# Fitting a nanobody to a Caulobacter STY0301 family protein

On this Caulobacter STY0301 family protein, the site is a patchwork of strands and loops where hydrophobic side chains lie among glutamates and arginines. A binder has to cover the greasy parts without stranding polar groups away from water.

The target: MRRYLLSMIAVGTMMTATAAHAVQMSCPASQKSKALNAASLFDGPPEGMVELRPEEGKEKNGLLRTYWMLGDIHKAGRVPHLVCGYEDGGQVVMKLGKTVRACIRFVRTDKKGASSVFSVRCE

The starting nanobody: DVQLVESGGGVVQPGGSLRLSCVASGYTVSKLTVGWYRQAPGKEREKVAHINIFGYTYYADSAKGRFTISRDESKNTVYLQMNSLRPEDTAAYYCRADTYNYADDYWGQGTLVTVSS

Predicted structure:
């Protein structure tokens, strides 16, 4: 009886190791009734810094996915900053804690070729 | 299409100042990351400064403390104020604009800066 329980525990442990990561941070979809339209990630406070170039993923349903992996920034002891921009020029600046491993940014391109950020999720 | 036209280059003595202008058309300048690059003869093009869509500025080490980038949205123009110019600042200066997602970039034709005694 006890030995088959250990076998079942080991299988369950492997299955739990594949659990999906939860969203910890996101750009608000709107601010003062203005829609999100831009977002960038910085390796530290944004003043005097070049924004990080994201990795490009695949386009799906008219949305281009781009992403940043944050592990190296955290390992270096720096704090990633996410800047969210809105149609009126308003901004939200968020410091991303060490448990935040990646941010995914979804970019929509309109028929005139103008690109805007639809959403940003960090997990 | 975005078009960029640089102006303000010229010949100046060491320690002098110049202000470069980059006038954009076909797009609102505040929705672009706009930067200045330079290329001296026989050298690779290098970034000097930029101002991004959020208004944050970046300066290369060679420009810090001497150059100032700014944006005038009413004239759809980005400026590079260059002070305390040195002979090694002699180069063709180019305005570049990027969409924030890096899908497209645009270049001006350049303006020549010569710093000589």

Numbering is sequential along each chain, with no antibody scheme. All structures and outcomes come from prediction, and real binding may differ. Each design modifies the baseline, the best binder so far; substituted residues are the binder's, and the partners they touch are the target's.

1. Asn52Asp/Tyr58Pro/Tyr100Phe/Tyr102Glu alters CDR2 and CDR3. Asn52 grazes the target's Glu51, Tyr58 rests on Val50, Tyr100 on Ala38, Arg105 and Val117, and Tyr102 on Arg53 and Pro54. With these substitutions, the binder is predicted to bind far less avidly. No reliable pose emerges; placing an acid near Glu51 may contribute.

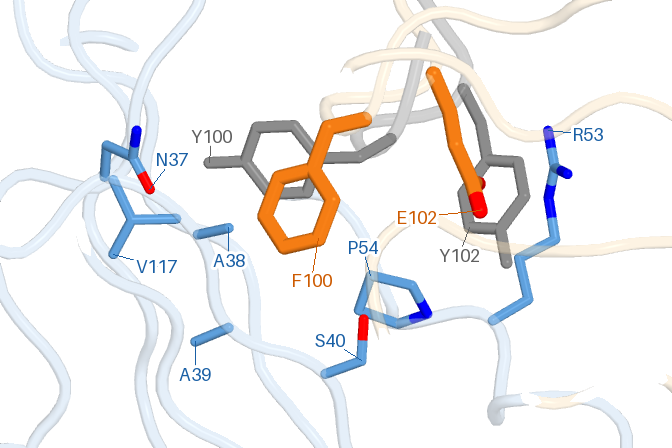
Tyr100Phe and Tyr102Glu near the target's Ala38, Arg53 and Val117, with old side chains gray, new ones orange and target residues blue. Dashes in these pictures mark polar contacts in a single prediction; the text counts only contacts that most of the models share.

2. Thr99Gly/Asn101His/Tyr102Pro reworks CDR3, where Thr99 has no steady partner, Asn101 hydrogen-bonds to Ser115 and Tyr102 lies on Arg53 and Pro54. The prediction is tighter binding, and this becomes the baseline. His101 hydrogen-bonds to Glu59 and packs against Leu64, Pro102 meets Glu56, and Gly99 brushes Ser115. Glycine and proline may reshape the loop to fit.

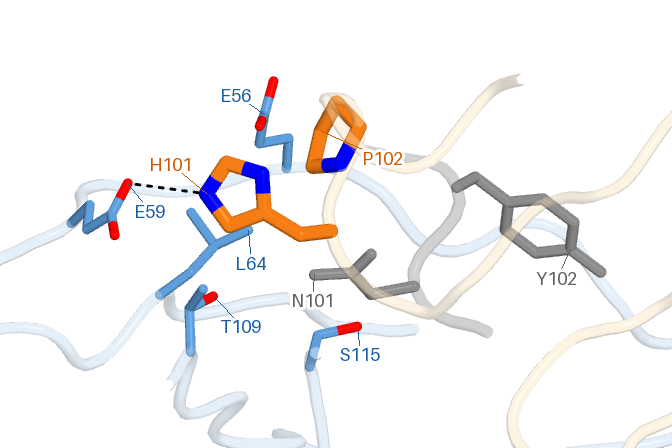
Asn101His and Tyr102Pro with the target's Glu56, Glu59 and Leu64.

3. Thr57Ala/Gly99Thr/His101Asn trims a residue grazing Gly48 and reverts those beside Ser115 and Glu59. The computed verdict is severe impairment. Asn101 keeps Leu64 but misses Glu59, and several hydrogen bonds to Ser115 vanish, suggesting that Pro102 needs its neighbours.

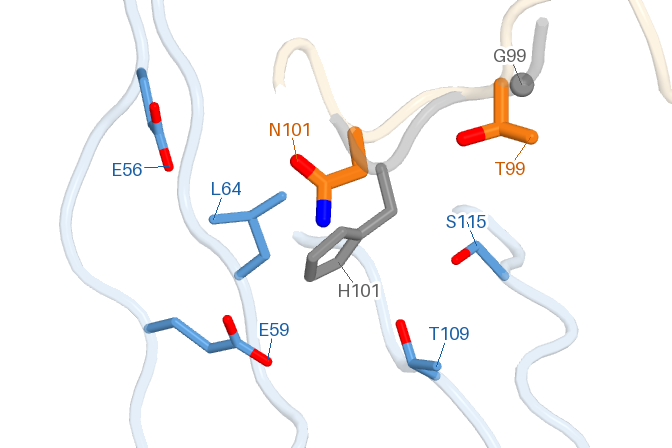
His101Asn and Gly99Thr with the target's Glu59, Leu64 and Ser115.

4. Asn52Tyr/Phe54Gln/Tyr58Trp replaces CDR2's hydrogen bond to Glu51, its ring over Ala38, Val83 and Gly85, and its contact with Val50. The modelled binder may well hold on far less avidly. Its placement is uncertain, but glutamine is plausibly a poor cover for that nonpolar patch.

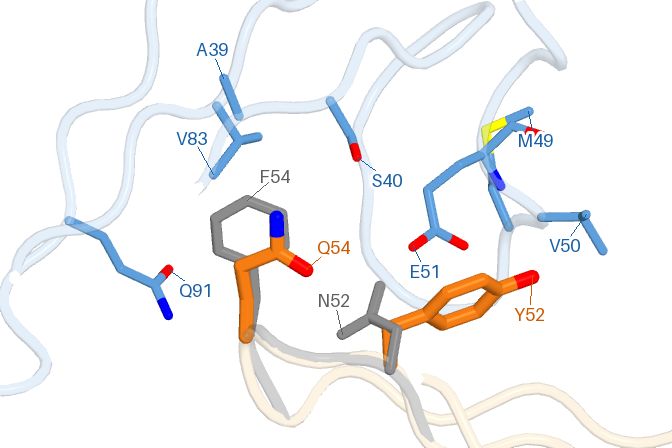
Phe54Gln and Asn52Tyr near the target's Ser40, Glu51 and Val83.

5. Gly99Thr/His101Asp/Ala103Thr changes the glycine beside Ser115, the histidine bonded to Glu59 and an alanine without steady contacts. Binding is expected to be much looser. Thr99 gains a hydrogen bond to Ser115, but Asp101 reaches neither Glu59 nor Leu64, and an acid probably suits that acidic neighbourhood poorly.

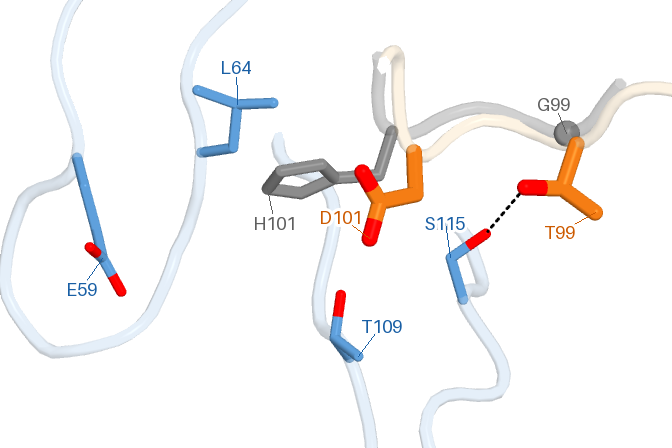
His101Asp and Gly99Thr with the target's Glu59 and Ser115.

6. His50Trp/Ile53Tyr/Asp104Thr enlarges residues touching Val50 and, lightly, Ala38, and replaces a hydrogen-bond partner of Ser115. The predicted verdict is major impairment, with no dependable pose. The larger rings may crowd CDR2.

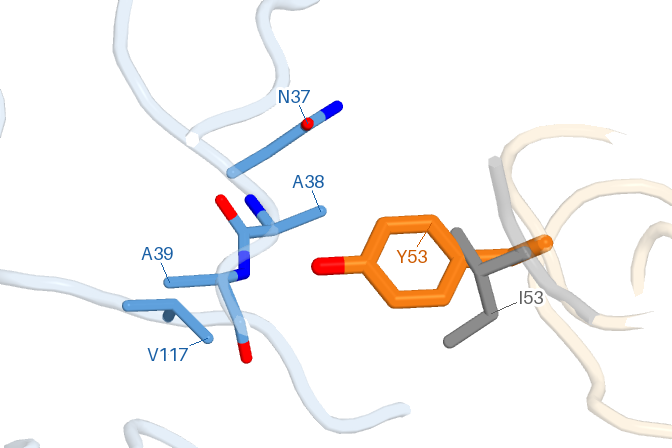
Ile53Tyr near the target's Asn37, Ala38 and Ala39.

7. Thr33Trp/Tyr56Phe/His101Tyr spans all the CDRs. Thr33 skims Glu51, Tyr56 lies against Pro46 and hydrogen-bonds to Gln91, and His101 bonds to Glu59. The binder is predicted to bind much less avidly and finds no convincing position. Added bulk or the missing Tyr56 hydroxyl could be responsible.

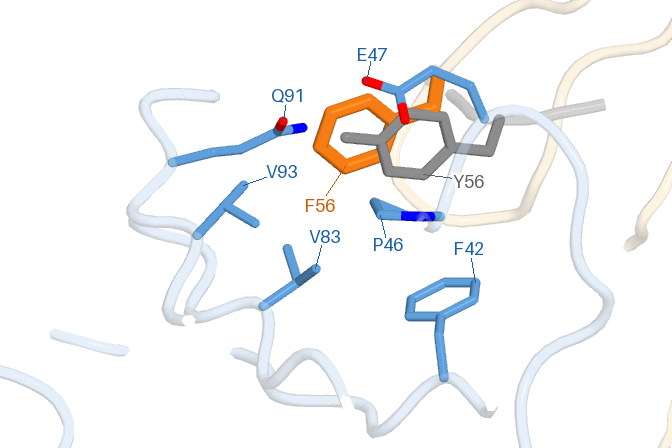
Tyr56Phe with the target's Pro46, Val83 and Gln91.

8. Thr33Ser/Phe54Asn/Tyr100Gly/Asp104Ser shrinks residues that touch Glu51, the Val83 patch, the Val107 and Val117 surface, and Ser115, respectively. Modelled binding is far looser, with no trustworthy pose. Losing both aromatic rings probably leaves too little nonpolar surface to bury.

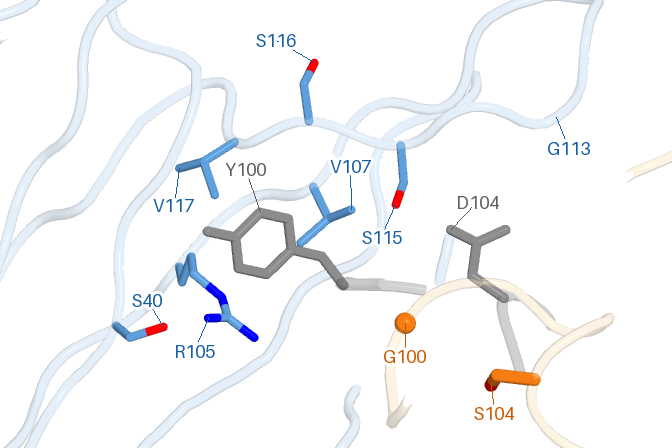
Tyr100Gly and Asp104Ser near the target's Val107, Ser115 and Val117.

9. Tyr100Leu replaces a ring that spans Ala38, Arg105, Val107 and Val117 and hydrogen-bonds to the Ala39 backbone. The computed verdict is improvement, giving a new baseline. Leucine gives up that bond but packs on Val107 and Ser115 through Val117, while the binder's Phe54 gains Phe42. A compact hydrophobe may let both loops settle better.

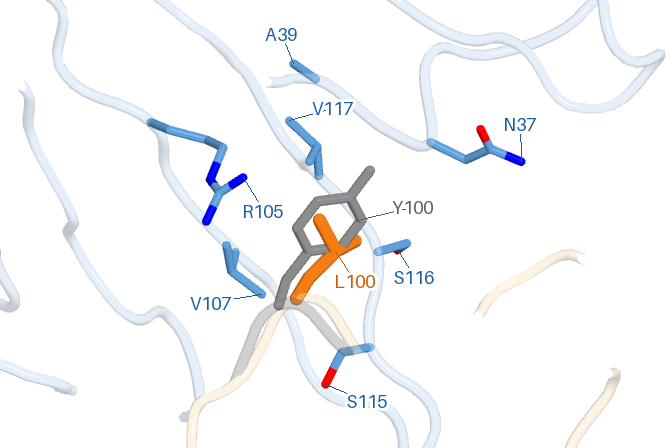
Tyr100Leu with the target's Val107, Ser115 and Val117.

10. Phe54Tyr adds a hydroxyl to the ring covering Ala38, Phe42, Val83 and Gly85. The binder is expected to bind far less avidly, and no reliable pose remains. The patch seems to lack room or a partner for the hydroxyl.

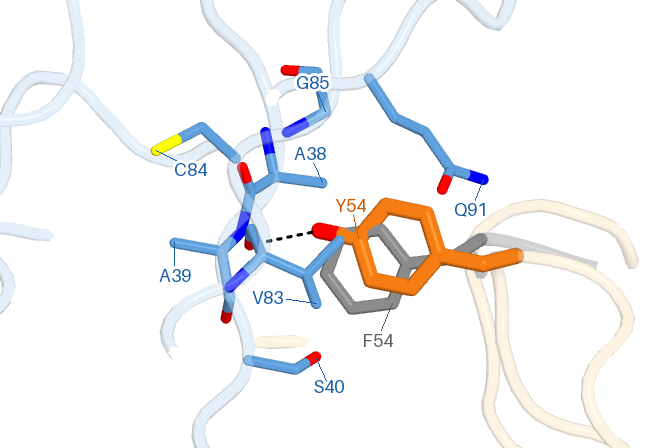
Phe54Tyr with the target's Ala38, Val83 and Gly85.

11. Tyr56Gln replaces the ring that lies on Pro46 and Glu47 and bonds to Gln91. The prediction is much looser binding, with no clear placement. Glutamine can hydrogen-bond too, so tyrosine's flat face and reach probably matter.

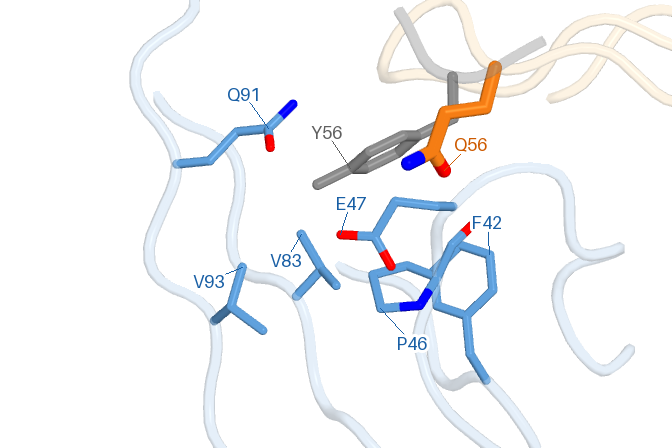
Tyr56Gln with the target's Pro46, Glu47 and Gln91.

12. Tyr27Ser/Asn52Ser/Phe54Ile changes CDR1's contact with Ala114 and Ser115, the hydrogen bond to Glu51 and the ring on the Val83 patch. The modelled verdict is heavy impairment. Ser52 still bonds to Glu51, but Ser27 loses touch and Ile54 packs only on Ala38 and Val83. Branching close to the backbone may fit poorly there.

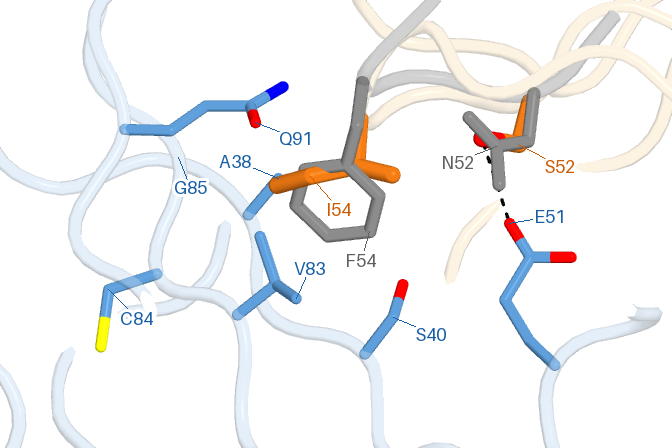
Phe54Ile and Asn52Ser with the target's Ala38, Glu51 and Val83.

13. Phe54Tyr/Tyr56Arg/Leu100Thr puts more polar residues where the binder covers Val83, Pro46 and Val107. It is predicted to bind far less avidly. The pose changes: Tyr54 bonds to Arg105 and the Ala39 backbone, Arg56 to the backbone of Tyr86 and Gly89, and Thr100 touches nothing steadily. These bonds apparently cannot replace the lost packing.

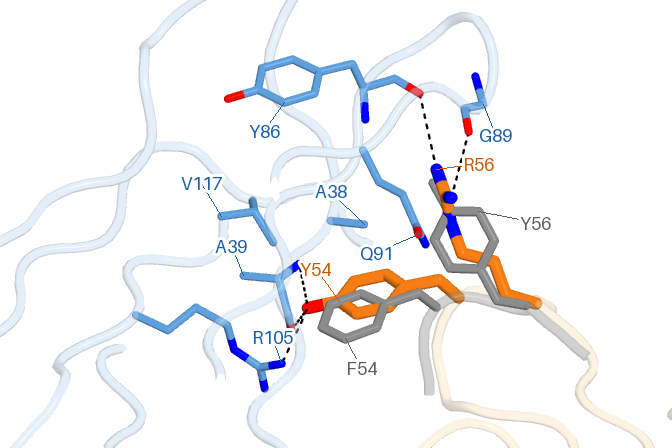
Phe54Tyr and Tyr56Arg with the target's Ala39, Tyr86, Gly89 and Arg105.

14. Tyr56Phe/Tyr58Leu/Pro102Leu alters the partners of Gln91, of Val50, and of Glu56 and Leu64. Expected binding is far looser, and the pose is unresolved. Losing the Tyr56 hydroxyl or proline's rigidity could explain it.

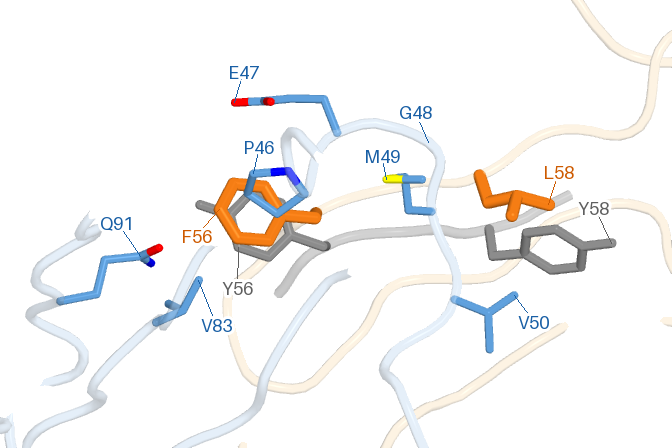
Tyr56Phe and Tyr58Leu with the target's Pro46, Val50 and Gln91.

15. Lys31Arg/Phe54Leu/Asp98Glu changes the ring on the Val83 patch and two residues without steady contacts. The predicted verdict is improvement, and the baseline moves here. Leu54 covers Ala38 through Ser40 and Val83, Arg31 reaches Ala114, and the longer Glu98 forms a salt bridge with Arg53. The binder's Thr33 and His50 also gain hydrogen bonds to Glu51. The salt bridge plausibly helps, though no substitution is isolated.

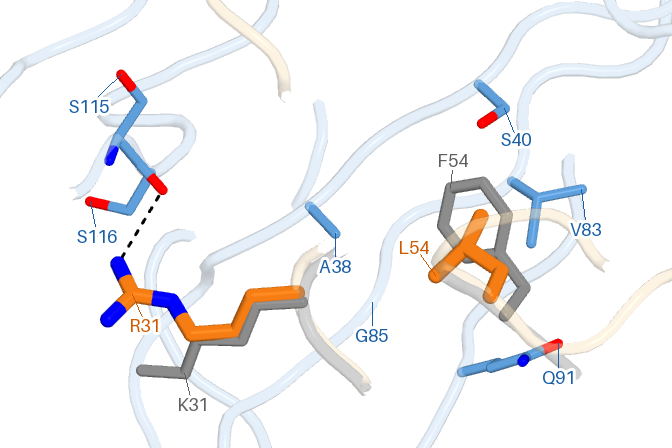
Phe54Leu and Lys31Arg with the target's Ala38, Val83 and Ser115.

16. Tyr27Asn/Thr33Pro/Thr57Leu/Asp104Glu replaces Tyr27 on Ala114 and the hydrogen-bond partners of Glu51, Gly48 and Ser115. The modelled binder may well bind more avidly, and it becomes the baseline. Pro33 packs on Glu51, Leu57 keeps the backbone bond to Gly48, and Glu104 makes a backbone hydrogen bond with Arg53. Asn27 only brushes Lys112 and Gly113, and the contacts do not clearly explain the gain.

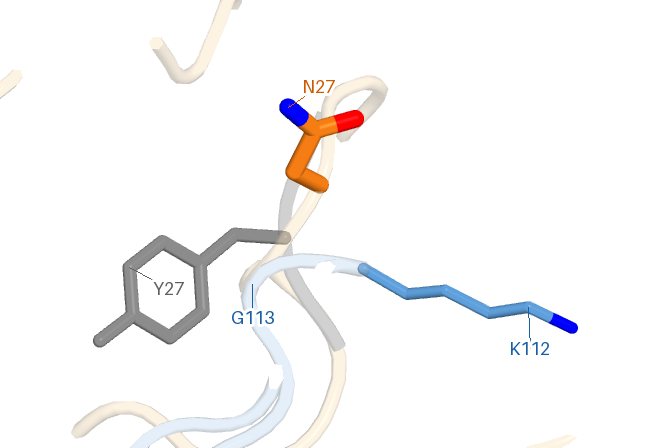
Tyr27Asn with the target's Lys112 and Gly113.

17. Asn52Phe/Leu54Phe/Tyr56Phe/Leu57Thr rewrites CDR2, where Asn52 bonds to Ser40 and Glu51, Leu54 covers Val83, Tyr56 bonds to Gln91 and Leu57 pairs with Gly48. Computed binding is far looser, without a credible pose. Earlier baselines carry Phe54 and Thr57, so suspicion falls on the lost polar groups at 52 and 56.

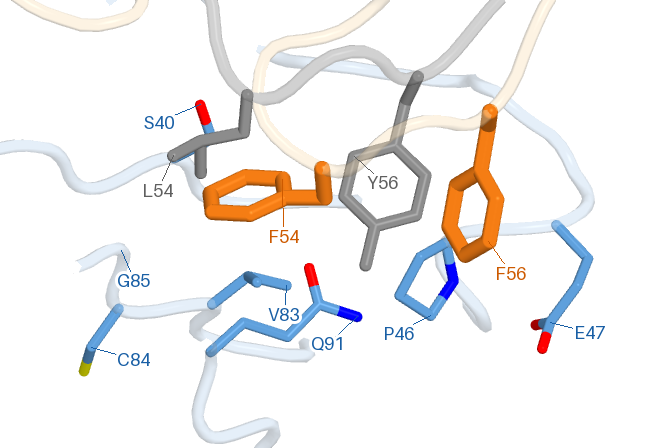
Leu54Phe and Tyr56Phe with the target's Pro46, Val83 and Gln91.

18. Tyr56Phe/Leu57Thr/Leu100Tyr changes the partners of Gln91 and Gly48 and the leucine on Leu64 and Val107. The expected verdict is severe impairment. The pose shifts: Phe56 only packs on Gln91, Thr57 loses Gly48, and Tyr100 just grazes Leu52 and Arg53. Both loops seem to have lost their footing.

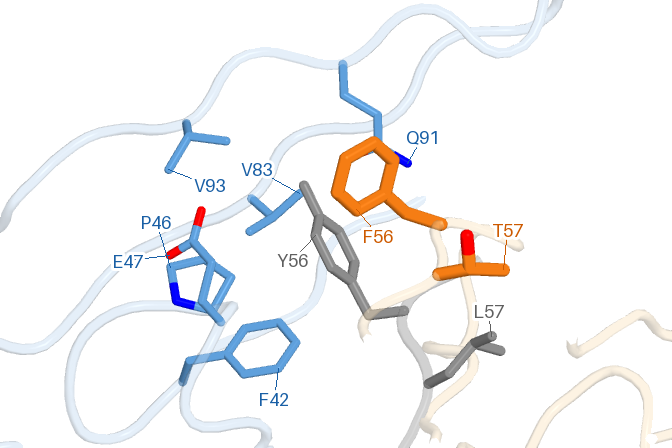
Tyr56Phe and Leu57Thr with the target's Phe42, Pro46 and Gln91.

Design 16 is the best overall, with a confidently modelled interface and far better predicted binding than the start. It carries the substitutions of designs 2, 9, 15 and 16.

Its sequence: DVQLVESGGGVVQPGGSLRLSCVASGNTVSRLPVGWYRQAPGKEREKVAHINILGYLYYADSAKGRFTISRDESKNTVYLQMNSLRPEDTAAYYCRAEGLHPAEDYWGQGTLVTVSS

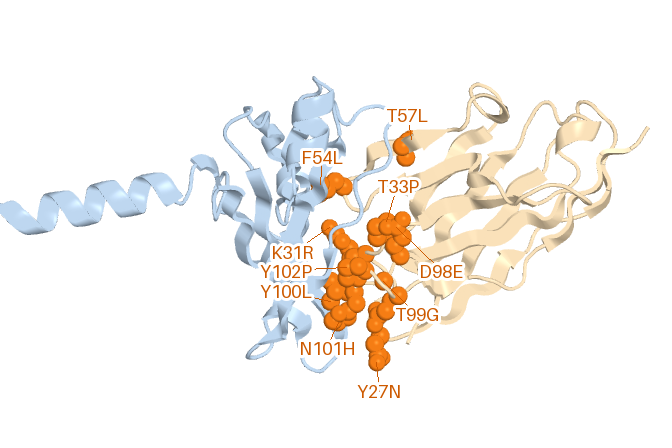
The final complex, with the target pale blue, the binder pale orange and side chains that differ from the start as orange spheres.

The predictions favor a binder anchored by nonpolar side chains at 54, over the target's Ala38 and Val83, and at 100, over Leu64 and Val107. Leucine serves at both, and phenylalanine also fits at 54. Binder position 56 wants tyrosine, with its ring on Phe42 and Pro46 and a hydrogen bond to Gln91.

Around these anchors, the favored binder offers His50 and Asn52 to the target's Glu51, and Tyr58 to Val50. Its Gly99, His101 and Pro102 shape a loop lying against Glu56 and Leu64, while its acidic Glu98 and Asp105 pair with Arg53. These preferences are less certain, since none is tested alone.

The clearest things to avoid are tyrosine at 54 and glutamine at 56. Every design with phenylalanine at 56, a large ring at 52 or a replacement for His101 also fares badly in the predictions, though always alongside other substitutions.